The target is a UEV domain-containing protein from Rotaria socialis.

Target sequence: MVKQSQNEIDQMVQRARPTNRDLVRRDITHGINLPISNLVLKLKEYYYNDGNSKELLCLDGTVACEYKGNRYYIPIEIWFQQDHPNVPPLAYVKPTSDMFVSTASRDVQPDGTIIIPYIKNWRHPNSDLQTLLKAIVNSTAIF

Starting minibinder sequence: RFALVIIRFDEKNTDPEYVRDRDEVRRLFRRAKALHENPDRTTAAERDEALREFLAAADAMERRFPGTLPVVYVLADDQ

Modelled complex:
């Protein structure tokens, strides 16, 4: 699989115009380059509950976890809010036909929203995307 | 405690008893999934029953065909 070029990433960050451009670019670069990451950066329209929308940076794809010698790929979306990294990203699990979110989950809501403690306790500069992706994999690794 | 339920079958196995079990487990999975993805139109009791029925069938299949059906339950790892 061909990884996105740094130039492509830089261009999308410039177009999205987040408040903290250099920090966001660095955070995305570190997260995308993790061995578990199969995420692609996109610039997409995010729709808020009030009907308003904004073009935001979005990581879309999978992260890998291992369970009892088997590798599983968890489809996720990570949306970068305007004031990231002062605020956490919005993270979602995107279940395929071969998966679903159980009602017993406290770390993923039925709509796929990821609400793990790492996101709840997000605090720049100690929190970053690289560690978030590792936390997501850990909270999805079982048994 | 389970956050994300994943099934994965050996699609290359053509043993008729395996295929029959796989198809039934897949049917029960799809029912549990559909109920869980429509919480506004279903009750917790319906969702729990469907999940239990699926899990029982998956467990029975794993006993008959050990190691041929990994079912993954996603849990919070630090809790």
């Amino acid at each position: 699989m061909v990884k996105q070029s740094q130039n492509e990433i830089d261009q999308m960050v410039q177009r999205a115009r987040p408040t903290n451009r250099d920090l966001v670019r660095r955070d995305i670069t570190h997260g995308i380059n993790l061995p578990i990451s199969n995420l692609v950066l996109k610039l997409k329209e995010y729709y808020y509950n009030d009907g308003n929308s904004k073009e935001l940076l979005c990581l879309d794809g999978t992260v890998a976890c291992e369970y009892k010698g088997n590798r599983y790929y968890i489809p996720i979306e990570i949306w970068f809010q305007q004031d990231h990294p002062n605020v956490p990203p919005l993270a979602y699990v995107k279940p395929t036909s071969d998966m679903f979110v159980s009602t017993a989950s406290r770390d993923v809501q039925p709509d796929g929203t990821i609400i793990i403690p790492y996101i709840k306790n997000w605090r720049h500069p100690n929190s970053d995307l690289q560690t978030l992706l590792k936390a997501i994999v850990n909270s999805t690794a079982i048994f | 405690r389970f956050a994300l339920v994943i099934i994965r079958f050996d699609e290359k196995n053509t043993d008729p008893e395996y295929v029959r079990d796989r198809d039934e487990v897949r049917r029960l999975f799809r029912r549990a999934k559909a109920l869980h993805e429509n919480p506004d139109r279903t009750t917790a009791a319906e969702r729990d029953e469907a999940l239990r029925e699926f899990l029982a069938a998956a467990d029975a299949m794993e006993r008959r065909f050990p190691g041929t059906l990994p079912v993954v339950y996603v849990l919070a790892d630090d809790q």

All structures and binding effects described here, however plausible, are computed predictions and have not been measured.

The first trial changes binder Val5 to Gln, and predicted binding is weaker than for the starting sequence. Val5, in the first strand, forms a backbone hydrogen bond with target Phe100 and rests against that residue. The variant cannot be placed reliably on the target, so its contacts are unknown, but a flexible, polar glutamine probably suits this aromatic neighbor less well than a strand-favoring valine. The starting sequence remains the parent sequence.

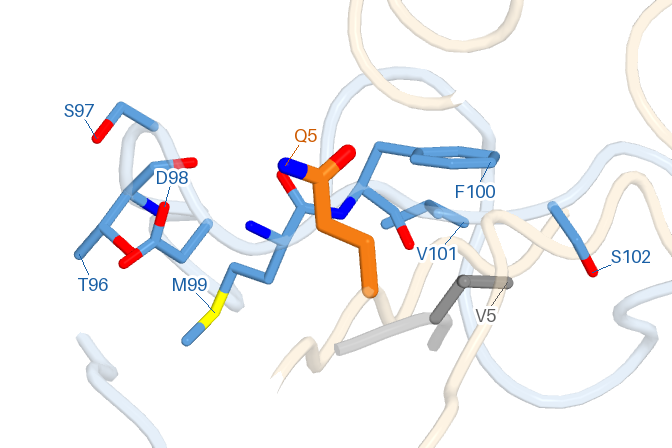
Binder Val5 to Gln, overlaid on the earlier pose near target Asp98, Met99 and Phe100, with the old side chain gray, the new one orange and target residues blue. Each close-up shows one of several predicted models, with close polar atoms joined by dashes; the discussion ignores those that don't recur across predictions.

The Leu-containing variant made by changing binder Phe2 to Leu looks like an improvement in the prediction. Either residue, in the N-terminal loop, hydrogen bonds through its backbone to target Ser102, so the contacts do not explain the gain. Leu2 enters the parent sequence.

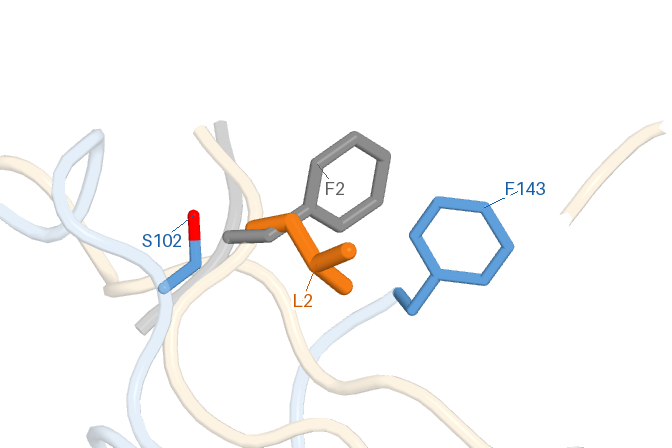
Binder Phe2 to Leu, with target Ser102 and Phe143.

With binder Asp77 changed to Glu, computed affinity is on par with that of the parent sequence. Asp77, in the C-terminal loop, only grazes target Asp107. Glutamate makes a backbone hydrogen bond to that residue and reaches target Pro117, but it also brings two negative charges together, and binder Val74 loses contact with target Thr140. These effects may cancel, and Asp77 is retained.

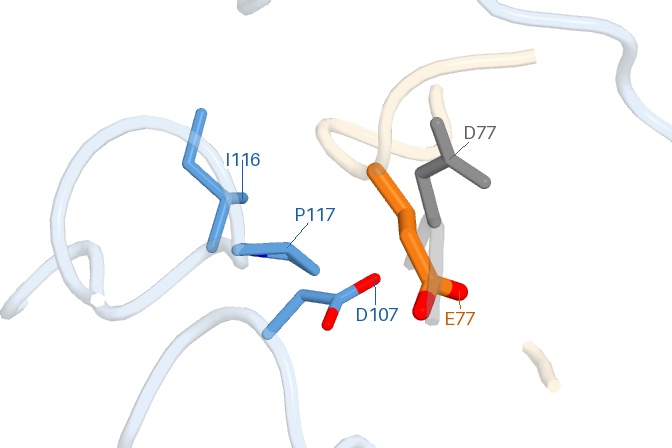
Binder Asp77 to Glu, with the earlier binder overlaid on the new pose beside target Asp107, Ile116 and Pro117.

According to the structural model, changing binder Phe29 to Glu together with Val74 to Leu greatly decreases binding. In the parent sequence, Phe29 in the first helix lies against target Asp98, Met99 and Phe100, while Val74 in the second strand meets target Thr140. No dependable bound arrangement emerges for the variant. Replacing an aromatic ring with a carboxylate beside target Asp98 is a plausible cause, although the trial does not separate the two substitutions. Neither is kept.

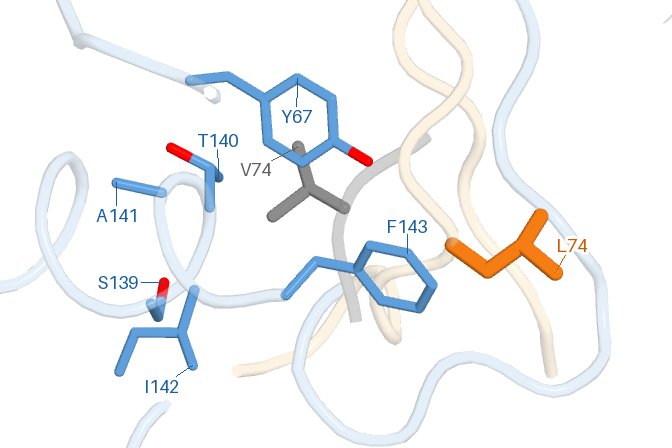
Binder Val74 to Leu, overlaid on the earlier pose near target Tyr67 and Ser139 through Phe143.

Binder Asp59 to Glu is evaluated next, and its predicted effect is neutral. Neither side chain at this position in the second helix makes a lasting contact with the target, consistent with little effect from lengthening an acid by one methylene. Binder Val74 loses its contact with target Thr140 at no evident cost. The parent sequence is unchanged.

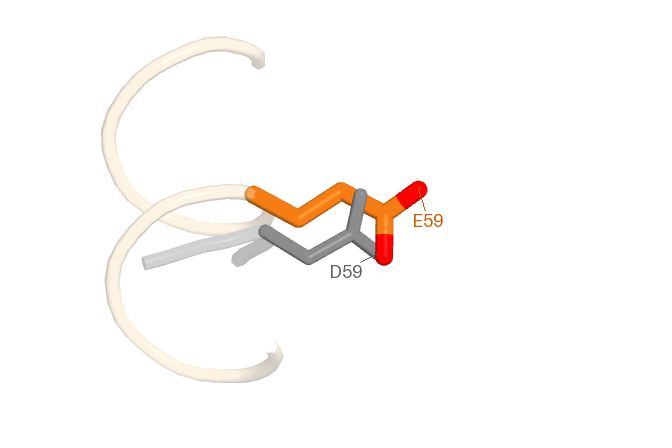
Binder Asp59 to Glu, with no target residue near enough to be drawn.

Compared with the parent sequence, binder Asp77 to Gly gives equivalent predicted binding. A marginal contact with target Asp107 gives way to a hydrogen bond between the glycine backbone and that of target Ser139. Glycine's flexibility may permit this bond while making the loop more costly to order. The substitution is not adopted.

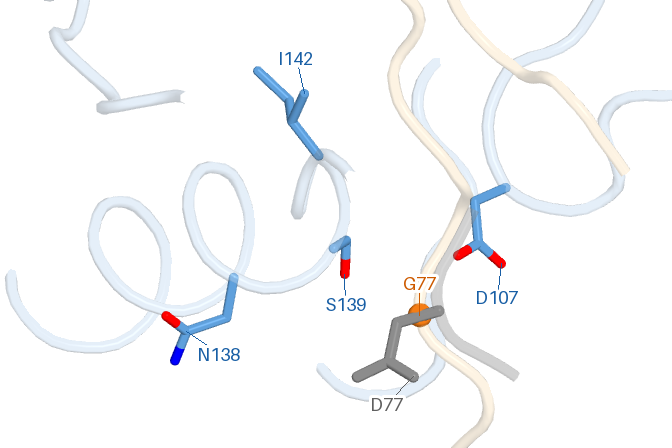
Binder Asp77 to Gly, with target Asp107, Asn138, Ser139 and Ile142.

Binder Arg47 to Lys looks like a step backward in the model. Arg47, in the second helix, both touches and hydrogen bonds to target Thr103. Lysine stays in contact but lacks the bond, and binder His36 also loses its hydrogen bonds to the same threonine. Since the charge is conserved, the likely inference is that the guanidinium group organizes a polar network that lysine's shorter reach and single amine cannot. Arg47 stays.

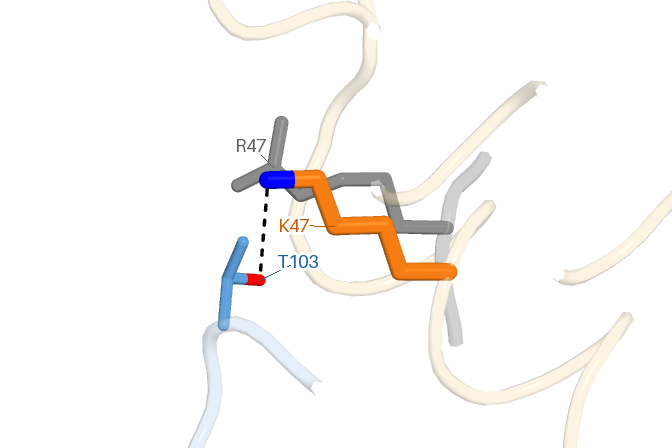
Binder Arg47 to Lys, with target Thr103.

In silico, changing binder Tyr73 to Asn improves affinity over the parent sequence. The tyrosine, in the second strand, lies against target Phe143, whereas the asparagine only brushes target Tyr67. Reduced contact does not by itself explain a gain; possibly the smaller side chain lets the strand settle more easily beside the target's C-terminal residues. Asn73 is carried forward.

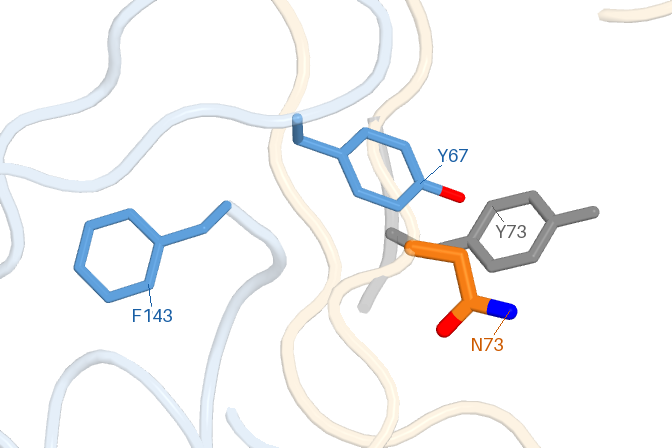
Binder Tyr73 to Asn, with target Tyr67 and Phe143.

The model indicates that binder Ile7 to Leu decreases binding to the target. Ile7, in the first strand, pairs with the backbone of target Asp98 and also fits its side chain against that residue. Leucine preserves only the hydrogen bond. The two are isomers, which points to shape: branching at the beta carbon probably supports both the strand and the close fit. Ile7 is retained.

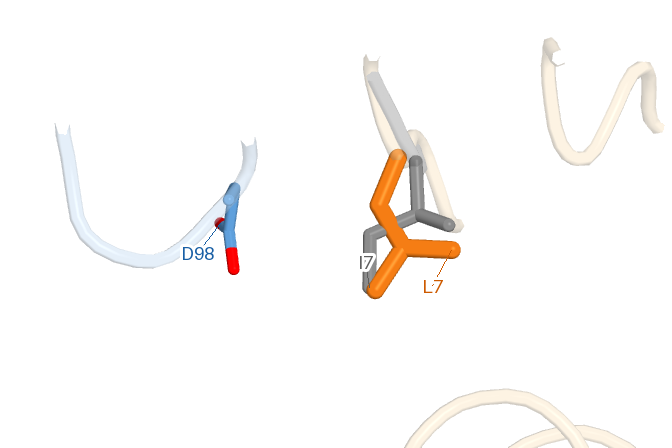
Binder Ile7 to Leu, with target Asp98.

Binder Ile7 to Leu is then assessed together with Asp78 to Asn, and the prediction is unfavorable. Leu7 again keeps the backbone bond to target Asp98 without the side-chain contact. In the C-terminal loop, where Asp78 has no stable partner, Asn78 touches target Phe143 and hydrogen bonds to its backbone, while elsewhere binder Pro39 parts from target Pro110. The new contacts apparently fail to offset the leucine, and both substitutions are dropped.

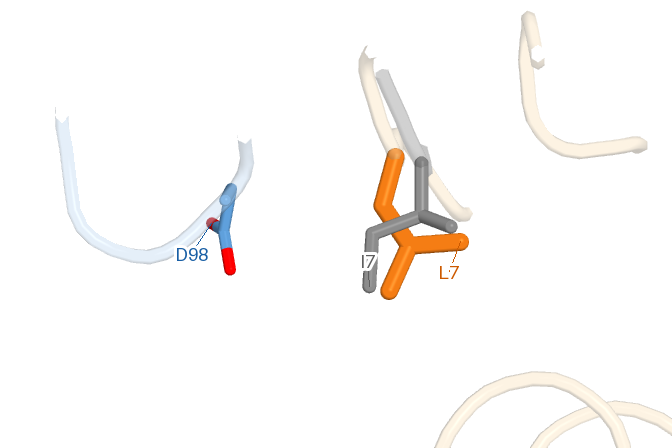
Binder Ile7 to Leu in the double variant, with target Asp98.

Relative to the parent sequence, binder Ile7 to Phe is predicted to bind far more weakly. The backbone bond to target Asp98 survives, but the side-chain fit is again lost, and a new contact between binder Ile6 and target Tyr72 does not compensate. Like leucine, phenylalanine lacks beta branching, and its greater bulk may account for the larger penalty. Ile7 remains.

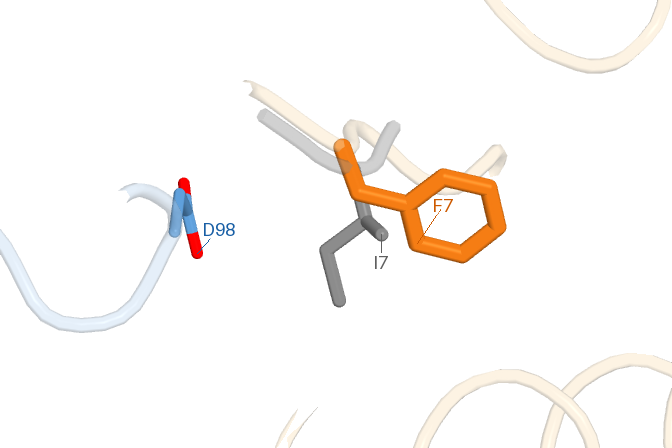
Binder Ile7 to Phe, with target Asp98.

Binder Asp77 to Gly, now tried in the parent sequence carrying Asn73, appears to make no real difference to predicted binding. Here Asp77 has no persistent target contact, and glycine adds a backbone hydrogen bond to target Asp107. Binder Leu69 and Val72 gain contacts with target Lys68 and Ile142, respectively, while binder Pro39 loses target Pro110. The loop seems able to rearrange without net benefit, and Asp77 is kept.

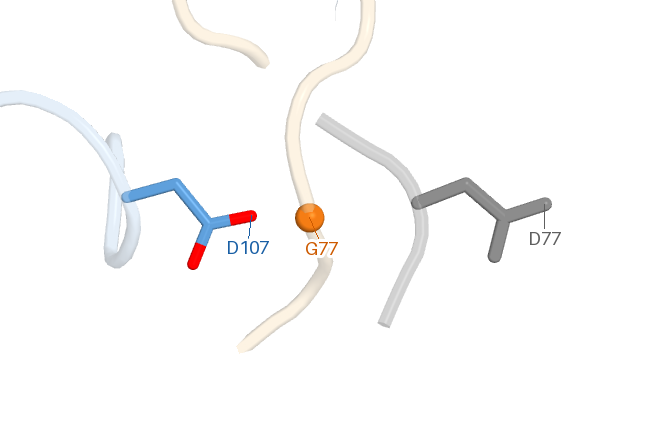
Binder Asp77 to Gly, with target Asp107.

When binder Asp59 to Glu is combined with Pro70 to Ala, computed affinity rises above that of the parent sequence. Neither original residue engages the target steadily. In the variant the binder shifts position, with Glu59 lying against target Phe143 and Ala70, in the second strand, just reaching target Tyr72. Binder Leu2, His36 and Ala58 gain contacts with target Ile142, Ser102 and Phe143, respectively, and binder Leu4 loses target Val101.

Removing proline restores a backbone amide hydrogen and may allow a more regular strand. However, Pro70 to Ala is not tested alone, and the neutral result for Asp59 to Glu comes from an earlier parent sequence, so the gain is assigned to the pair. Both are carried forward.

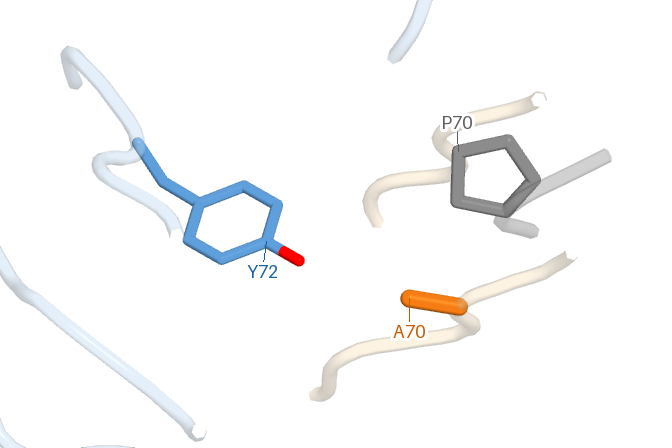
Binder Pro70 to Ala, with target Tyr72.

In the structural model, binder Arg30 to Asp increases binding to the target. Arg30, in the first helix, has no steady partner on the target, and aspartate makes only glancing contact with target Ser97. One helical turn away, however, binder Arg26 gains a salt bridge with target Asp98 and a hydrogen bond to the backbone of target Ser97. The benefit is probably indirect, with the exchange of a neighboring positive charge for a negative one helping to position Arg26. Asp30 joins the parent sequence.

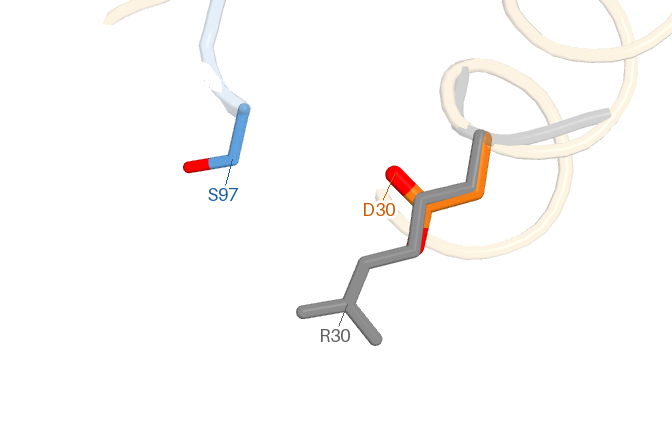
Binder Arg30 to Asp, with target Ser97.

Binder Ile6 to Glu is examined for its effect on binding, and the prediction is strongly unfavorable. Ile6, in the first strand, sits against target Tyr72 and Met99, and glutamate retains only the methionine contact. Binder Leu2 and Leu4 separate from target Ile142 and Ile74, respectively, and binder Arg8 loses its hydrogen bond to target Asn70, although binder Ala3 gains contact with target Ser105. A charge in this hydrophobic patch is likely costly to desolvate and appears to unsettle its neighbors. Ile6 is retained.

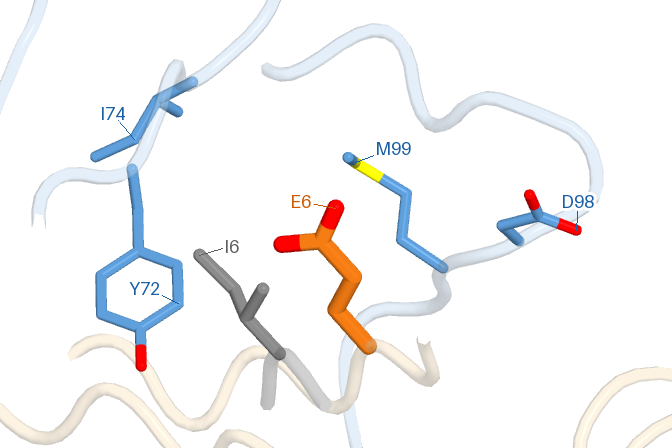
Binder Ile6 to Glu, with target Tyr72, Ile74, Asp98 and Met99.

Set against the parent sequence, binder Ala76 to Gly is equivalent in predicted binding. Both residues, in the C-terminal loop, merely skim target Asp107 and Asn138, suggesting that the methyl group contributes little. The substitution is not kept.

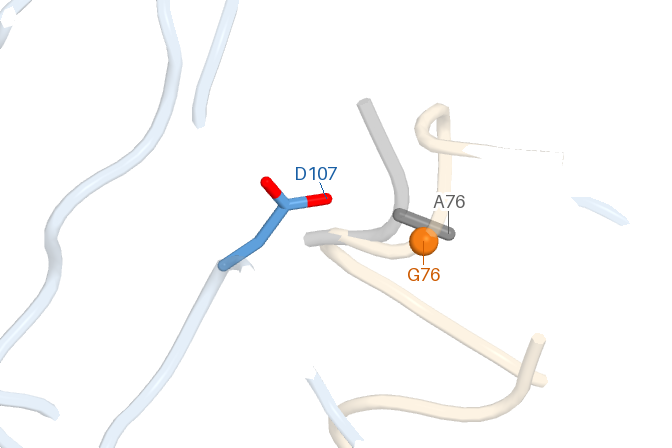
Binder Ala76 to Gly, with target Asp107.

The best design overall combines Phe2 to Leu, Arg30 to Asp, Asp59 to Glu, Pro70 to Ala and Tyr73 to Asn. It is predicted to bind far better than the starting minibinder, and its interface is modelled with confidence.

Final sequence: RLALVIIRFDEKNTDPEYVRDRDEVRRLFDRAKALHENPDRTTAAERDEALREFLAAAEAMERRFPGTLAVVNVLADDQ

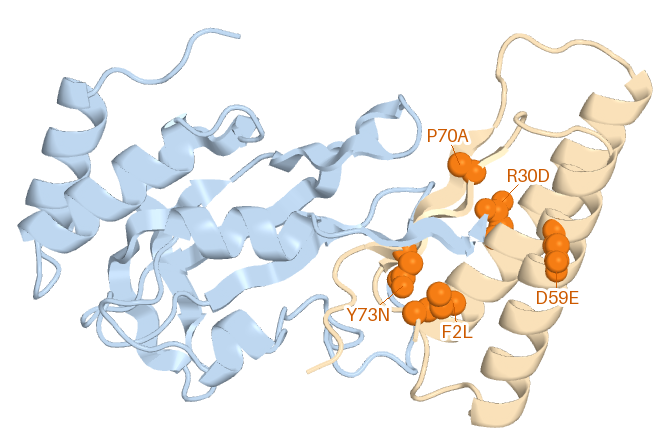
The whole final complex, with the target pale blue, the binder pale orange and side chains that differ from the start shown as orange spheres.

For this target, the predictions favor a first strand whose backbone pairs with target Asp98 and Phe100 and which carries hydrophobic side chains at binder positions 4 to 7, with beta-branched Val5, Ile6 and Ile7 preferred over every replacement tried. In the first helix, binder Phe29, Ala32, Lys33 and His36 surround target Phe100. Polar contacts flank this core: binder His36 and Arg47 hydrogen bond to target Thr103, and binder Arg26, with aspartate at position 30, pairs with target Asp98.

The favored design also lays its second strand and the following loop along the target's C-terminal segment, through backbone bonds from binder Val71, Asn73 and Leu75. It has alanine at position 70 and a small polar residue at 73, while binder Leu2 meets target Ile142 and binder Ala58 and Glu59 meet target Phe143. The substitutions tried at binder positions 76 and 77 offer no predicted gain. The predictions argue against polar or charged residues at binder positions 5 and 6, leucine or phenylalanine at 7, lysine at 47 and, less certainly, an acid at 29.